The target was a CMP/dCMP-type deaminase domain-containing protein from Archaea, and the binder was a nanobody.

Target sequence: MKLLKLTEEDKKLIDAARNIITQNKIQNNKISCTVGAALISGNKTYKGINLQIETSAPTSICAEMAAIAQMVSSGAKMIRIIVAVRANSKTRWDVFQPCGACRHIISQFGNPWVIISRTGKARLSELYPMPVK

Starting nanobody: QVQLQESGGGLVQAGGSLRLSCAASGSIAGADYLTWYRQAPGKQREWVATMNRNGNTAYASSVEGRFTLSRDNAKNTVYLQMNSLKPEDTAVYYCNLEEGIDEYWGQGTQVTVSS

Structure prediction before any mutation:
């Protein structure tokens, strides 16, 4: 897999994804919100938080999907770079790789950089090499 | 290694038009992103417009409706049609190509818009 080291801009995007996680649980602990996502389209940043529905996993929303929906709602249609972060606290966090469904939806908006660790990024095509067409 | 060469810059009156070209030494058909940036004296480089592999385009709000990005894969060339030019469009314009982990920059072409 072809990897690049993170730039300072990439590290700022990680911080944006961390900072959108303001509450870990809502609605009497029935909804978990421990993953944040941030993406750049053009010169703008879009962000989203996950909704993990404890009573029905299929109704849950990935943070990446929420960030992409915000991007599309604003009229933007390209992803240049995207990251997700899972955080249980300000000190217990890490970069969170996209699931298969998120890899597919991301692929609809280009072949962006995906930050996959605190140190590296890869093109989406490295993570999703044979997409359904 | 792909080399990029911009052309079509020059001096133009406000309200005028220019068409910038970015000629690539290799195929642009596989490029993930084709982007124009610009940099005015004393300012940071700013994003102008991007086209992805699927032909979708995006523009900075300051140029949307006035600039049009296009490409000709047979000629390995990217174009920026700039209409209704304003003095604030004065800058060096740079072409950028991203493919996989590779990134290529042109040398830039000067655009000067007089009032």
């Amino acid at each position: 897999m072809k990897l690049l080291k993170l730039t300072e801009e990439d590290k700022k995007l990680i911080d944006a994804a961390r900072n959108i996680i303001t509450q870990n649980k809502i609605q009497n602990n029935k909804i978990s919100c421990t993953v944040g996502a941030a993406l750049i389209s053009g010169n703008k940043t879009y962000k989203g938080i996950n909704l993990q529905i404890e009573t029905s996993a299929p109704t849950s929303i990935c943070a990446e999907m929420a960030a992409i929906a915000q991007m599309v709602s604003s009229g933007a249609k390209m992803i240049r770079i995207i990251v997700a972060v899972r955080a249980n606290s300000k000190t217990r966090w890490d970069v969170f790789q996209p699931c298969g469904a998120c890899r597919h939806i991301i692929s609809q908006f280009g072949n962006p950089w995906v930050i996959i660790s605190r140190t590296g990024k890869a093109r989406l095509s490295e993570l999703y090499p044979m997409p359904v067409k | 290694q792909v080399q990029l060469q911009e052309s079509g810059g020059g001096l133009v009156q406000a309200g005028g038009s220019l068409r910038l070209s970015c000629a690539a030494s290799g195929s642009i058909a596989g490029a993930d992103y084709l982007t124009w940036y610009r940099q005015a004296p004393g300012k940071q480089r700013e994003w102008v417009a991007t086209m992805n592999r699927n032909g979708n385009t995006a523009y900075a709000s300051s140029v949307e409706g006035r600039f049009t990005l296009s490409r000709d894969n047979a000629k390995n060339t990217v174009y920026l049609q700039m209409n209704s030019l304003k003095p604030e469009d004065t800058a060096v314009y740079y072409c950028n190509l991203e493919e996989g982990i590779d990134e290529y920059w042109g040398q830039g072409t000067q655009v000067t818009v007089s009032s």

All structures and binding outcomes here were computed from predicted interfaces; none has been measured.

The first variant was A58G/G100N, numbered sequentially along the chain and built on the starting nanobody as the template (the best design so far). A58, in CDR2, only brushed the target's M78, while G100, in CDR3, used its backbone to hydrogen-bond the target's R123. For binding to the target, A58G/G100N was predicted to be inconsequential, so the template stayed as it was. G58 still only grazed M78. N100 kept the backbone bond to R123, packed against the target's K2 and R123, and hydrogen-bonded the target's E126. The binder's D32 also formed a salt bridge with R123. Why these additions brought no gain is not clear from the contacts.

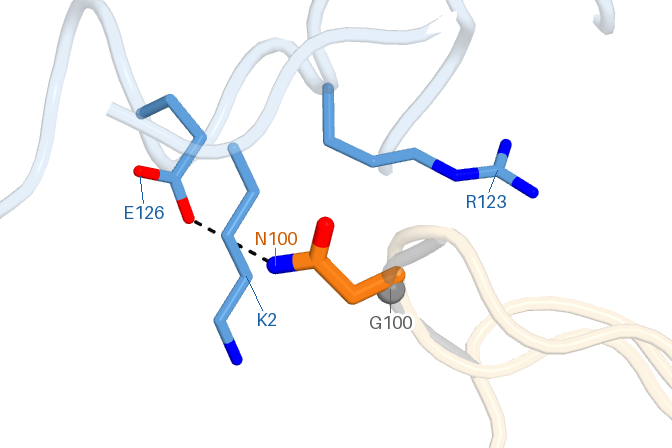
Close-up of G100N with the target's K2, R123 and E126; the old side chain is gray, the new one orange and the target's residues blue. Each close-up shows one of several predicted models, with close polar atoms joined by dashes; the text follows the consensus of the predictions, so the two can differ.

Next came M51R, also in CDR2, where M51 had made only marginal contact with the target's M78. M51R was predicted to have no effect on binding, and the template was kept. R51 found no lasting partner on the target. This position probably sits too far out for its side chain to matter much, even when a charge is added.

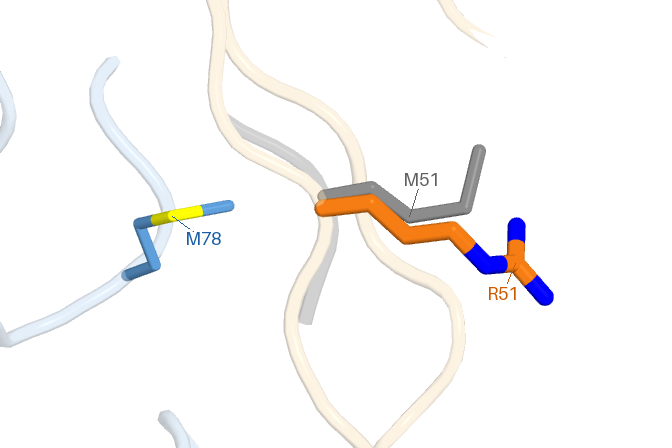
Close-up of M51R with the target's M78.

D32E lengthened an acidic side chain in CDR1. D32 hydrogen-bonded the target's N111 and packed against it. Looking at D32E, the predicted binding verdict was strongly unfavorable, and the template did not change. E32 still hydrogen-bonded N111 and also packed on R123, so the contacts do not explain the large drop. Charge was unchanged, which leaves the extra length as the likeliest problem.

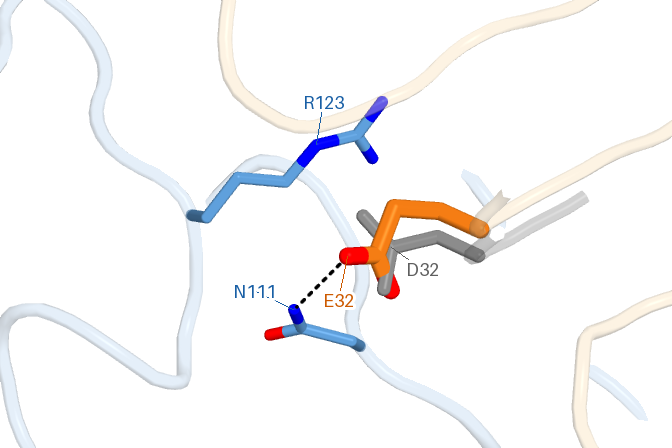
Close-up of D32E with the target's N111 and R123.

N52R/A58I changed two CDR2 positions facing the target's M78: N52 packed on it, and A58 just reached it. Entry N52R/A58I — predicted effect: very unfavorable for binding. The template was retained. The model could not settle on a reliable pose, so no new contacts can be read. Both new side chains are much bulkier than the old ones, and crowding is a plausible cause, but the pair does not show which mutation did the damage.

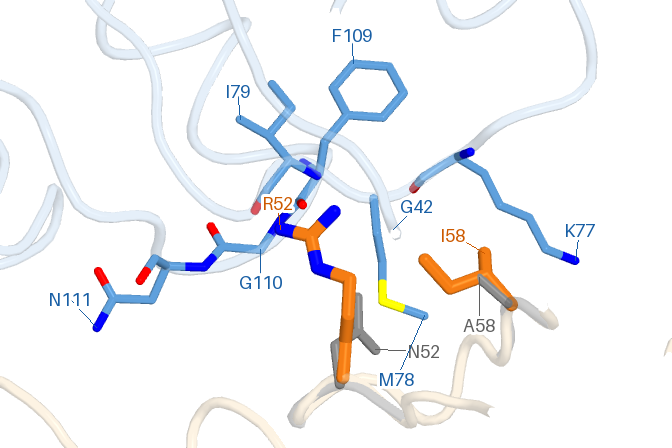
Close-up of N52R/A58I, laid onto the earlier design's pose, with target residues including M78, I79, G110 and N111.

T50F replaced a small polar CDR2 residue that packed on the target's M78. For the binder in complex with the target, the T50F variant was predicted to be a strongly affinity-reducing change, and the template stood. No trustworthy placement of the variant emerged. The large aromatic ring was probably too big for the space that T50 filled.

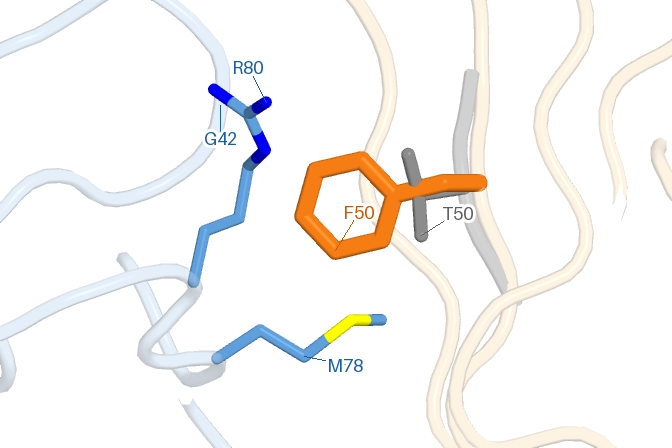
Close-up of T50F, laid onto the earlier design's pose, with the target's G42, M78 and R80.

N56D/I101H paired a CDR2 mutation with one in CDR3. N56 hardly met the target's M78, whereas I101 packed on the target's K2, L4 and W113. If N56D/I101H was made, binding to the target was predicted to be better, and this variant became the new template. D56 still made only slight contact with M78. H101 packed on L3, W113 and E126 and hydrogen-bonded E126, a polar link that isoleucine's side chain could not make. That may account for the gain, though the two mutations were not separated.

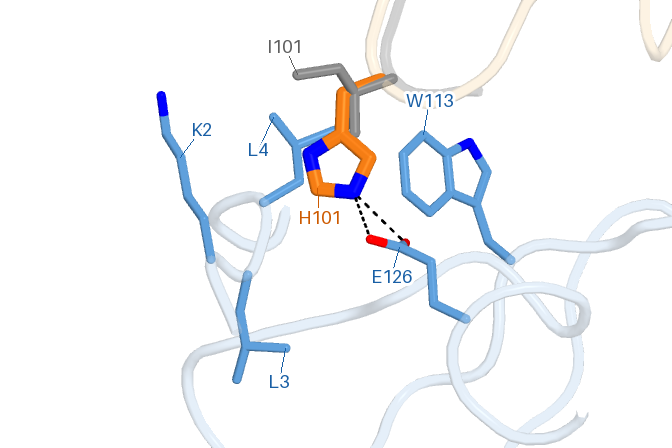
Close-up of I101H with the target's K2, L3, L4, W113 and E126.

T50D returned to the CDR2 threonine, which still packed on the target's M78. For binding to the target, T50D was predicted to be harmful, by a plain margin, so the template was unchanged. D50 kept the contact with M78 and gained a salt bridge with the target's R80, while the binder's Y33 lost its packing on P112. The new bridge would suggest a gain, so the contacts do not settle the matter; one possible cost is a charge pressed against nonpolar M78.

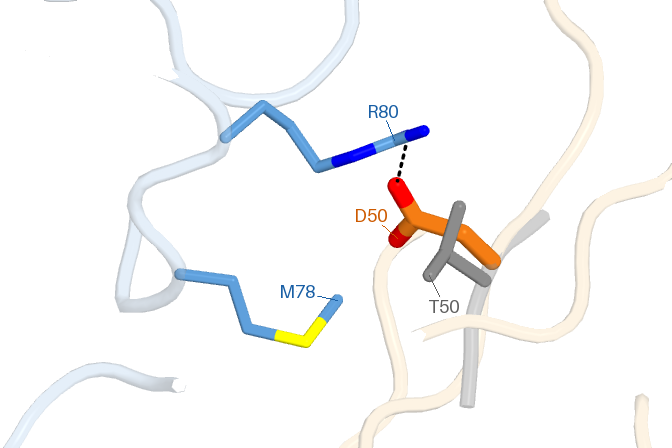
Close-up of T50D with the target's M78 and R80.

D32P/N52E altered CDR1 and CDR2 together. D32 hydrogen-bonded and packed on the target's N111, and N52 packed on M78. D32P/N52E was predicted to weaken binding severely, leaving the template in place. The modelled complex was too uncertain to give contacts. Proline has no side chain able to hydrogen-bond N111, which probably contributed, but the share owed to N52E is unknown.

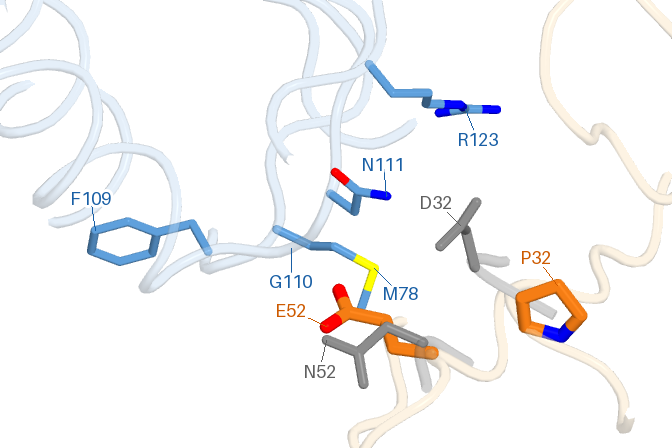
Close-up of D32P/N52E, laid onto the earlier design's pose, with the target's M78, F109, G110, N111 and R123.

E98Q removed a negative charge from CDR3. In the template, E98 formed salt bridges with the target's R80 and R123. Looking at E98Q, the predicted binding verdict was strongly unfavorable, and the template was kept. The model gave no dependable pose. Glutamine is close to glutamate in size but neutral, so the lost charge is the likely reason.

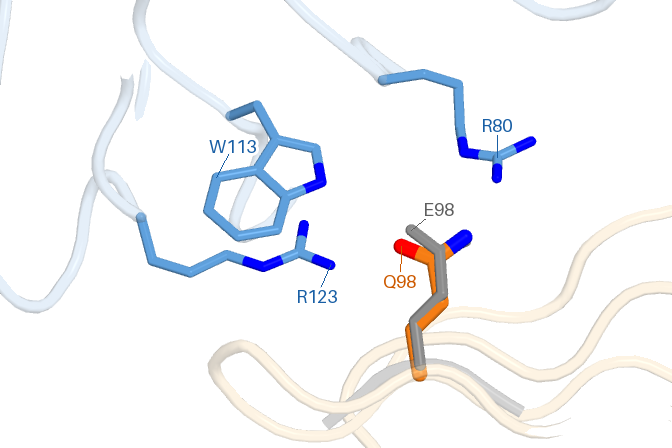
Close-up of E98Q, laid onto the earlier design's pose, with the target's R80, W113 and R123.

Y33S/N52I combined CDR1 and CDR2. The side chain of Y33 hydrogen-bonded the backbone of the target's I79 and N111 and packed on M78, N111 and P112; N52 packed on M78. Entry Y33S/N52I — predicted effect: very unfavorable for binding. The template did not move. The interface could not be placed with confidence. Serine is too small to replace tyrosine's broad aromatic surface, a likely weakness, although this variant alone could not clear N52I of blame.

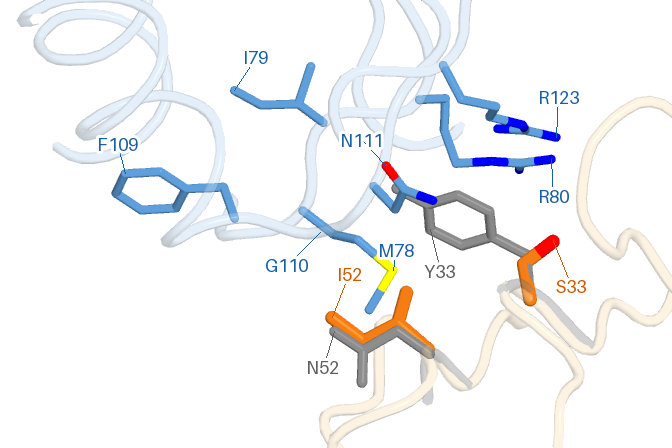
Close-up of Y33S/N52I, laid onto the earlier design's pose, with target residues including M78, I79, N111 and R123.

Y33I tested the same tyrosine singly, with the same hydrogen bonds and packing at stake. For the binder in complex with the target, the Y33I variant was predicted to be a strongly affinity-reducing change, and the template remained. Again no pose could be relied on. Isoleucine is nonpolar but has neither the ring nor the hydroxyl, so greasiness by itself was probably not enough here.

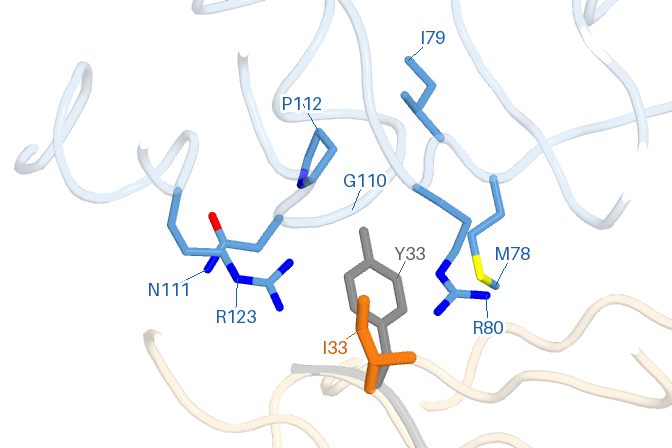
Close-up of Y33I, laid onto the earlier design's pose, with target residues including M78, I79, N111 and P112.

D32E/N52P brought back the longer acid in CDR1 beside a proline in CDR2. D32 hydrogen-bonded and packed on the target's N111, and N52 packed on M78. If D32E/N52P was made, binding to the target was predicted to be much poorer, so the template was not replaced. E32 kept the hydrogen bond to N111 but not the packing, P52 still packed on M78, and Y33 lost P112. D32E had already been predicted to be very damaging alone, so it probably weighed here too; the effect of N52P cannot be separated.

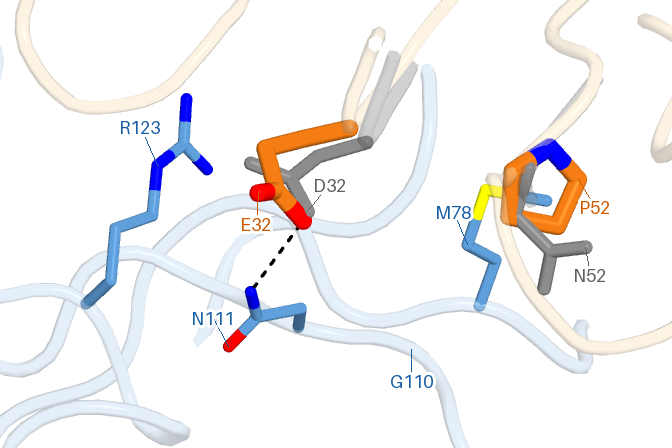
Close-up of D32E/N52P with the target's M78, G110, N111 and R123.

A58D/G100L revisited two loop positions. A58 barely met the target's M78, and G100 offered its backbone hydrogen bond to R123. For binding to the target, A58D/G100L was predicted to be beneficial, and it became the new template. D58's side chain hydrogen-bonded the backbone of the target's K77 and M78 and packed on A76, K77 and M78. L100 kept the backbone bond and packed on R123. The new polar contacts of D58 are a likely source of the gain, but L100 may have shared in it.

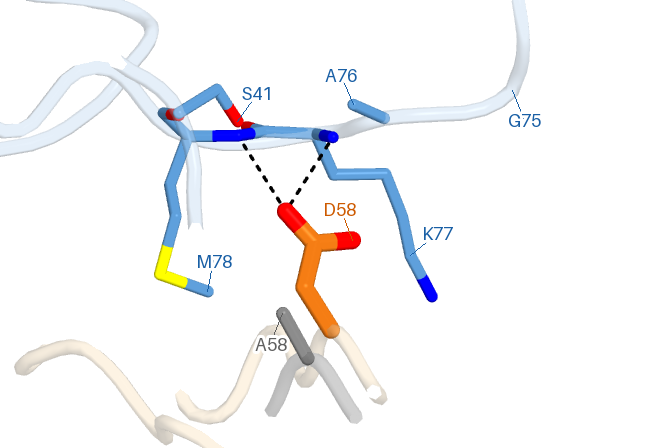
Close-up of A58D with the target's S41, G75, A76, K77 and M78.

Y33F took only the hydroxyl from the CDR1 tyrosine, which hydrogen-bonded the backbone of the target's I79 and N111 and packed on M78, N111 and P112. Y33F was predicted to weaken binding severely, and the template was retained. F33 still packed on N111 and P112, but the hydrogen bonds were gone, as was the contact with M78. D32 gained a salt bridge with R123 that did not rescue the variant. Losing the hydroxyl is the likely cause.

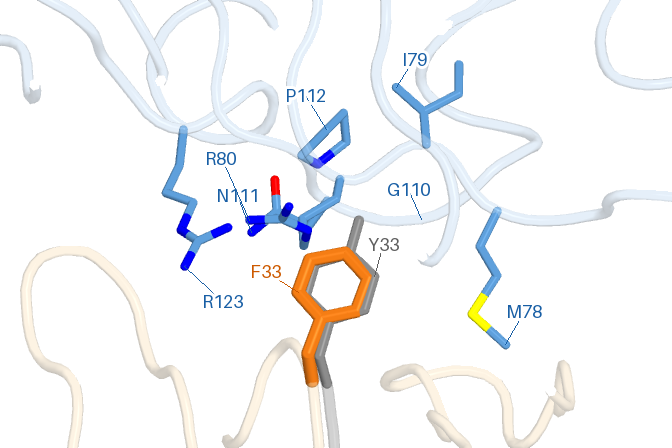
Close-up of Y33F with target residues including M78, I79, N111 and P112.

D32N/Y33L changed neighboring CDR1 residues. D32 hydrogen-bonded and packed on the target's N111; Y33 held the backbone of I79 and N111 and packed on M78, N111 and P112. Looking at D32N/Y33L, the predicted binding verdict was strongly unfavorable, and the template stayed. The model reached no convincing arrangement. Leucine lacks tyrosine's hydroxyl and ring, which probably hurt; whether D32N was tolerable is left open.

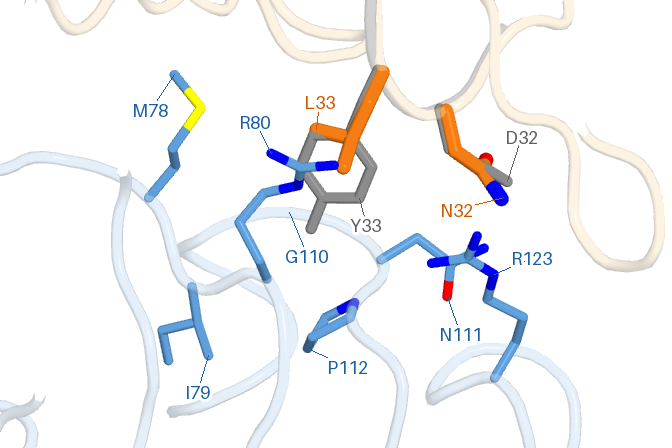
Close-up of D32N/Y33L, laid onto the earlier design's pose, with target residues including M78, I79, N111 and R123.

E98Y/H101R changed two CDR3 anchors. E98 formed a salt bridge with the target's R123, and H101 packed on L4, W113 and E126 and hydrogen-bonded E126. Entry E98Y/H101R — predicted effect: very unfavorable for binding. The template was unchanged. The binder shifted to a different pose, with Y98 packing on N111 and S125 and R101 on M130. Losing the acid that paired with R123 probably helped to unseat it, but the mutations were not tested apart.

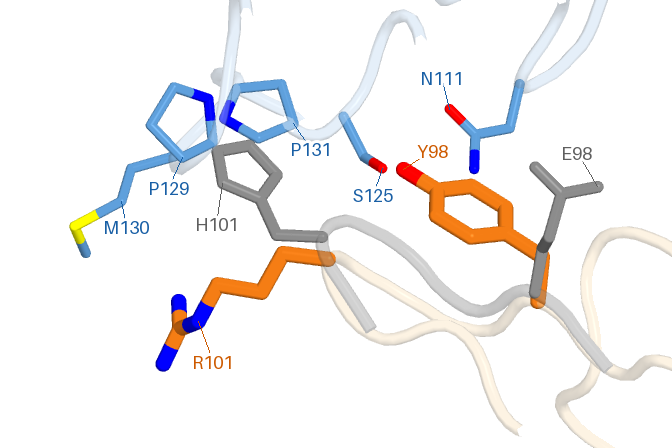
Close-up of E98Y/H101R, with the old binder laid onto the new pose, showing the target's N111, S125, P129, M130 and P131.

N52I was then made alone in CDR2, where N52 packed on the target's M78. For the binder in complex with the target, the N52I variant was predicted to be an affinity-enhancing change, and it became the new template. I52 packed on both M78 and G110. Y33 now touched I79 instead of M78, and L100 lost its packing on R123. A nonpolar side chain probably suits M78 better than asparagine's polar one. The result also makes Y33S the likelier culprit in the earlier Y33S/N52I variant, though the templates differed.

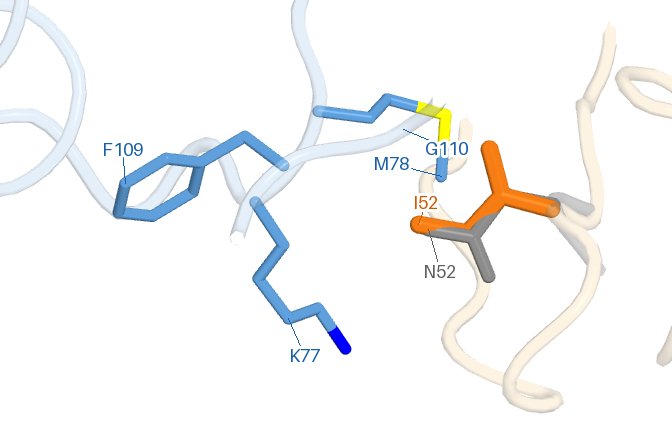
Close-up of N52I with the target's K77, M78, F109 and G110.

The last variant was D32G/T57S. D32, in CDR1, hydrogen-bonded and packed on the target's N111; T57, in CDR2, made a backbone hydrogen bond to K77. If D32G/T57S was made, binding to the target was predicted to be much poorer, so the template held. No pose was firm enough to interpret. Glycine has no side chain to reach N111, a probable loss; T57S is a milder swap, but its effect was not isolated.

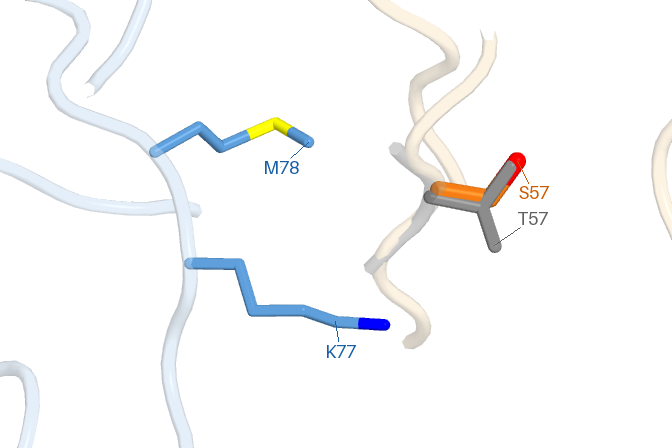
Close-up of T57S, laid onto the earlier design's pose, with the target's K77 and M78.

The overall best was therefore the N52I variant, which also carried N56D, I101H, A58D and G100L. It was predicted to bind far better than the starting nanobody.

Final nanobody: QVQLQESGGGLVQAGGSLRLSCAASGSIAGADYLTWYRQAPGKQREWVATMIRNGDTDYASSVEGRFTLSRDNAKNTVYLQMNSLKPEDTAVYYCNLEELHDEYWGQGTQVTVSS

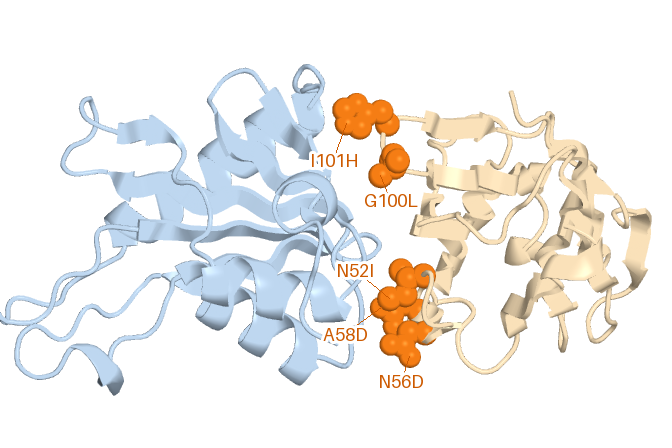
The whole final complex, with the target pale blue, the binder pale orange and the side chains that differ from the start as orange spheres.

For this target, the predictions favor a tyrosine at binder position 33 above all: it needs both the aromatic ring and the hydroxyl that bonds the backbone of I79 and N111, and phenylalanine, isoleucine and leucine-containing variants all fared far worse. Position 32 favors aspartate, short and acidic, against N111; even glutamate was costly. Position 98 favors glutamate, whose negative charge answers R123.

Around M78, CDR2 needs side chains matched to each position. Position 50 favors a small, uncharged residue such as threonine, since both phenylalanine and aspartate lost ground. Position 52 favors isoleucine; arginine, glutamate and proline appeared only in failing pairs, so they are doubtful rather than excluded. Position 58 seems to favor aspartate, which can reach the backbone of K77 and M78, and position 101 seems to favor histidine, which can pack near W113 and bond E126, but both arrived with partner mutations. Position 100 accepted asparagine and leucine while its backbone kept hold of R123. W47 packed on G42 and N43 throughout the favored designs and was never tested.

The main things to avoid are trimming Y33, lengthening D32, neutralizing E98 and placing bulk or charge at position 50. A new salt bridge is not enough by itself: T50D gained one with R80 and was still predicted to bind worse.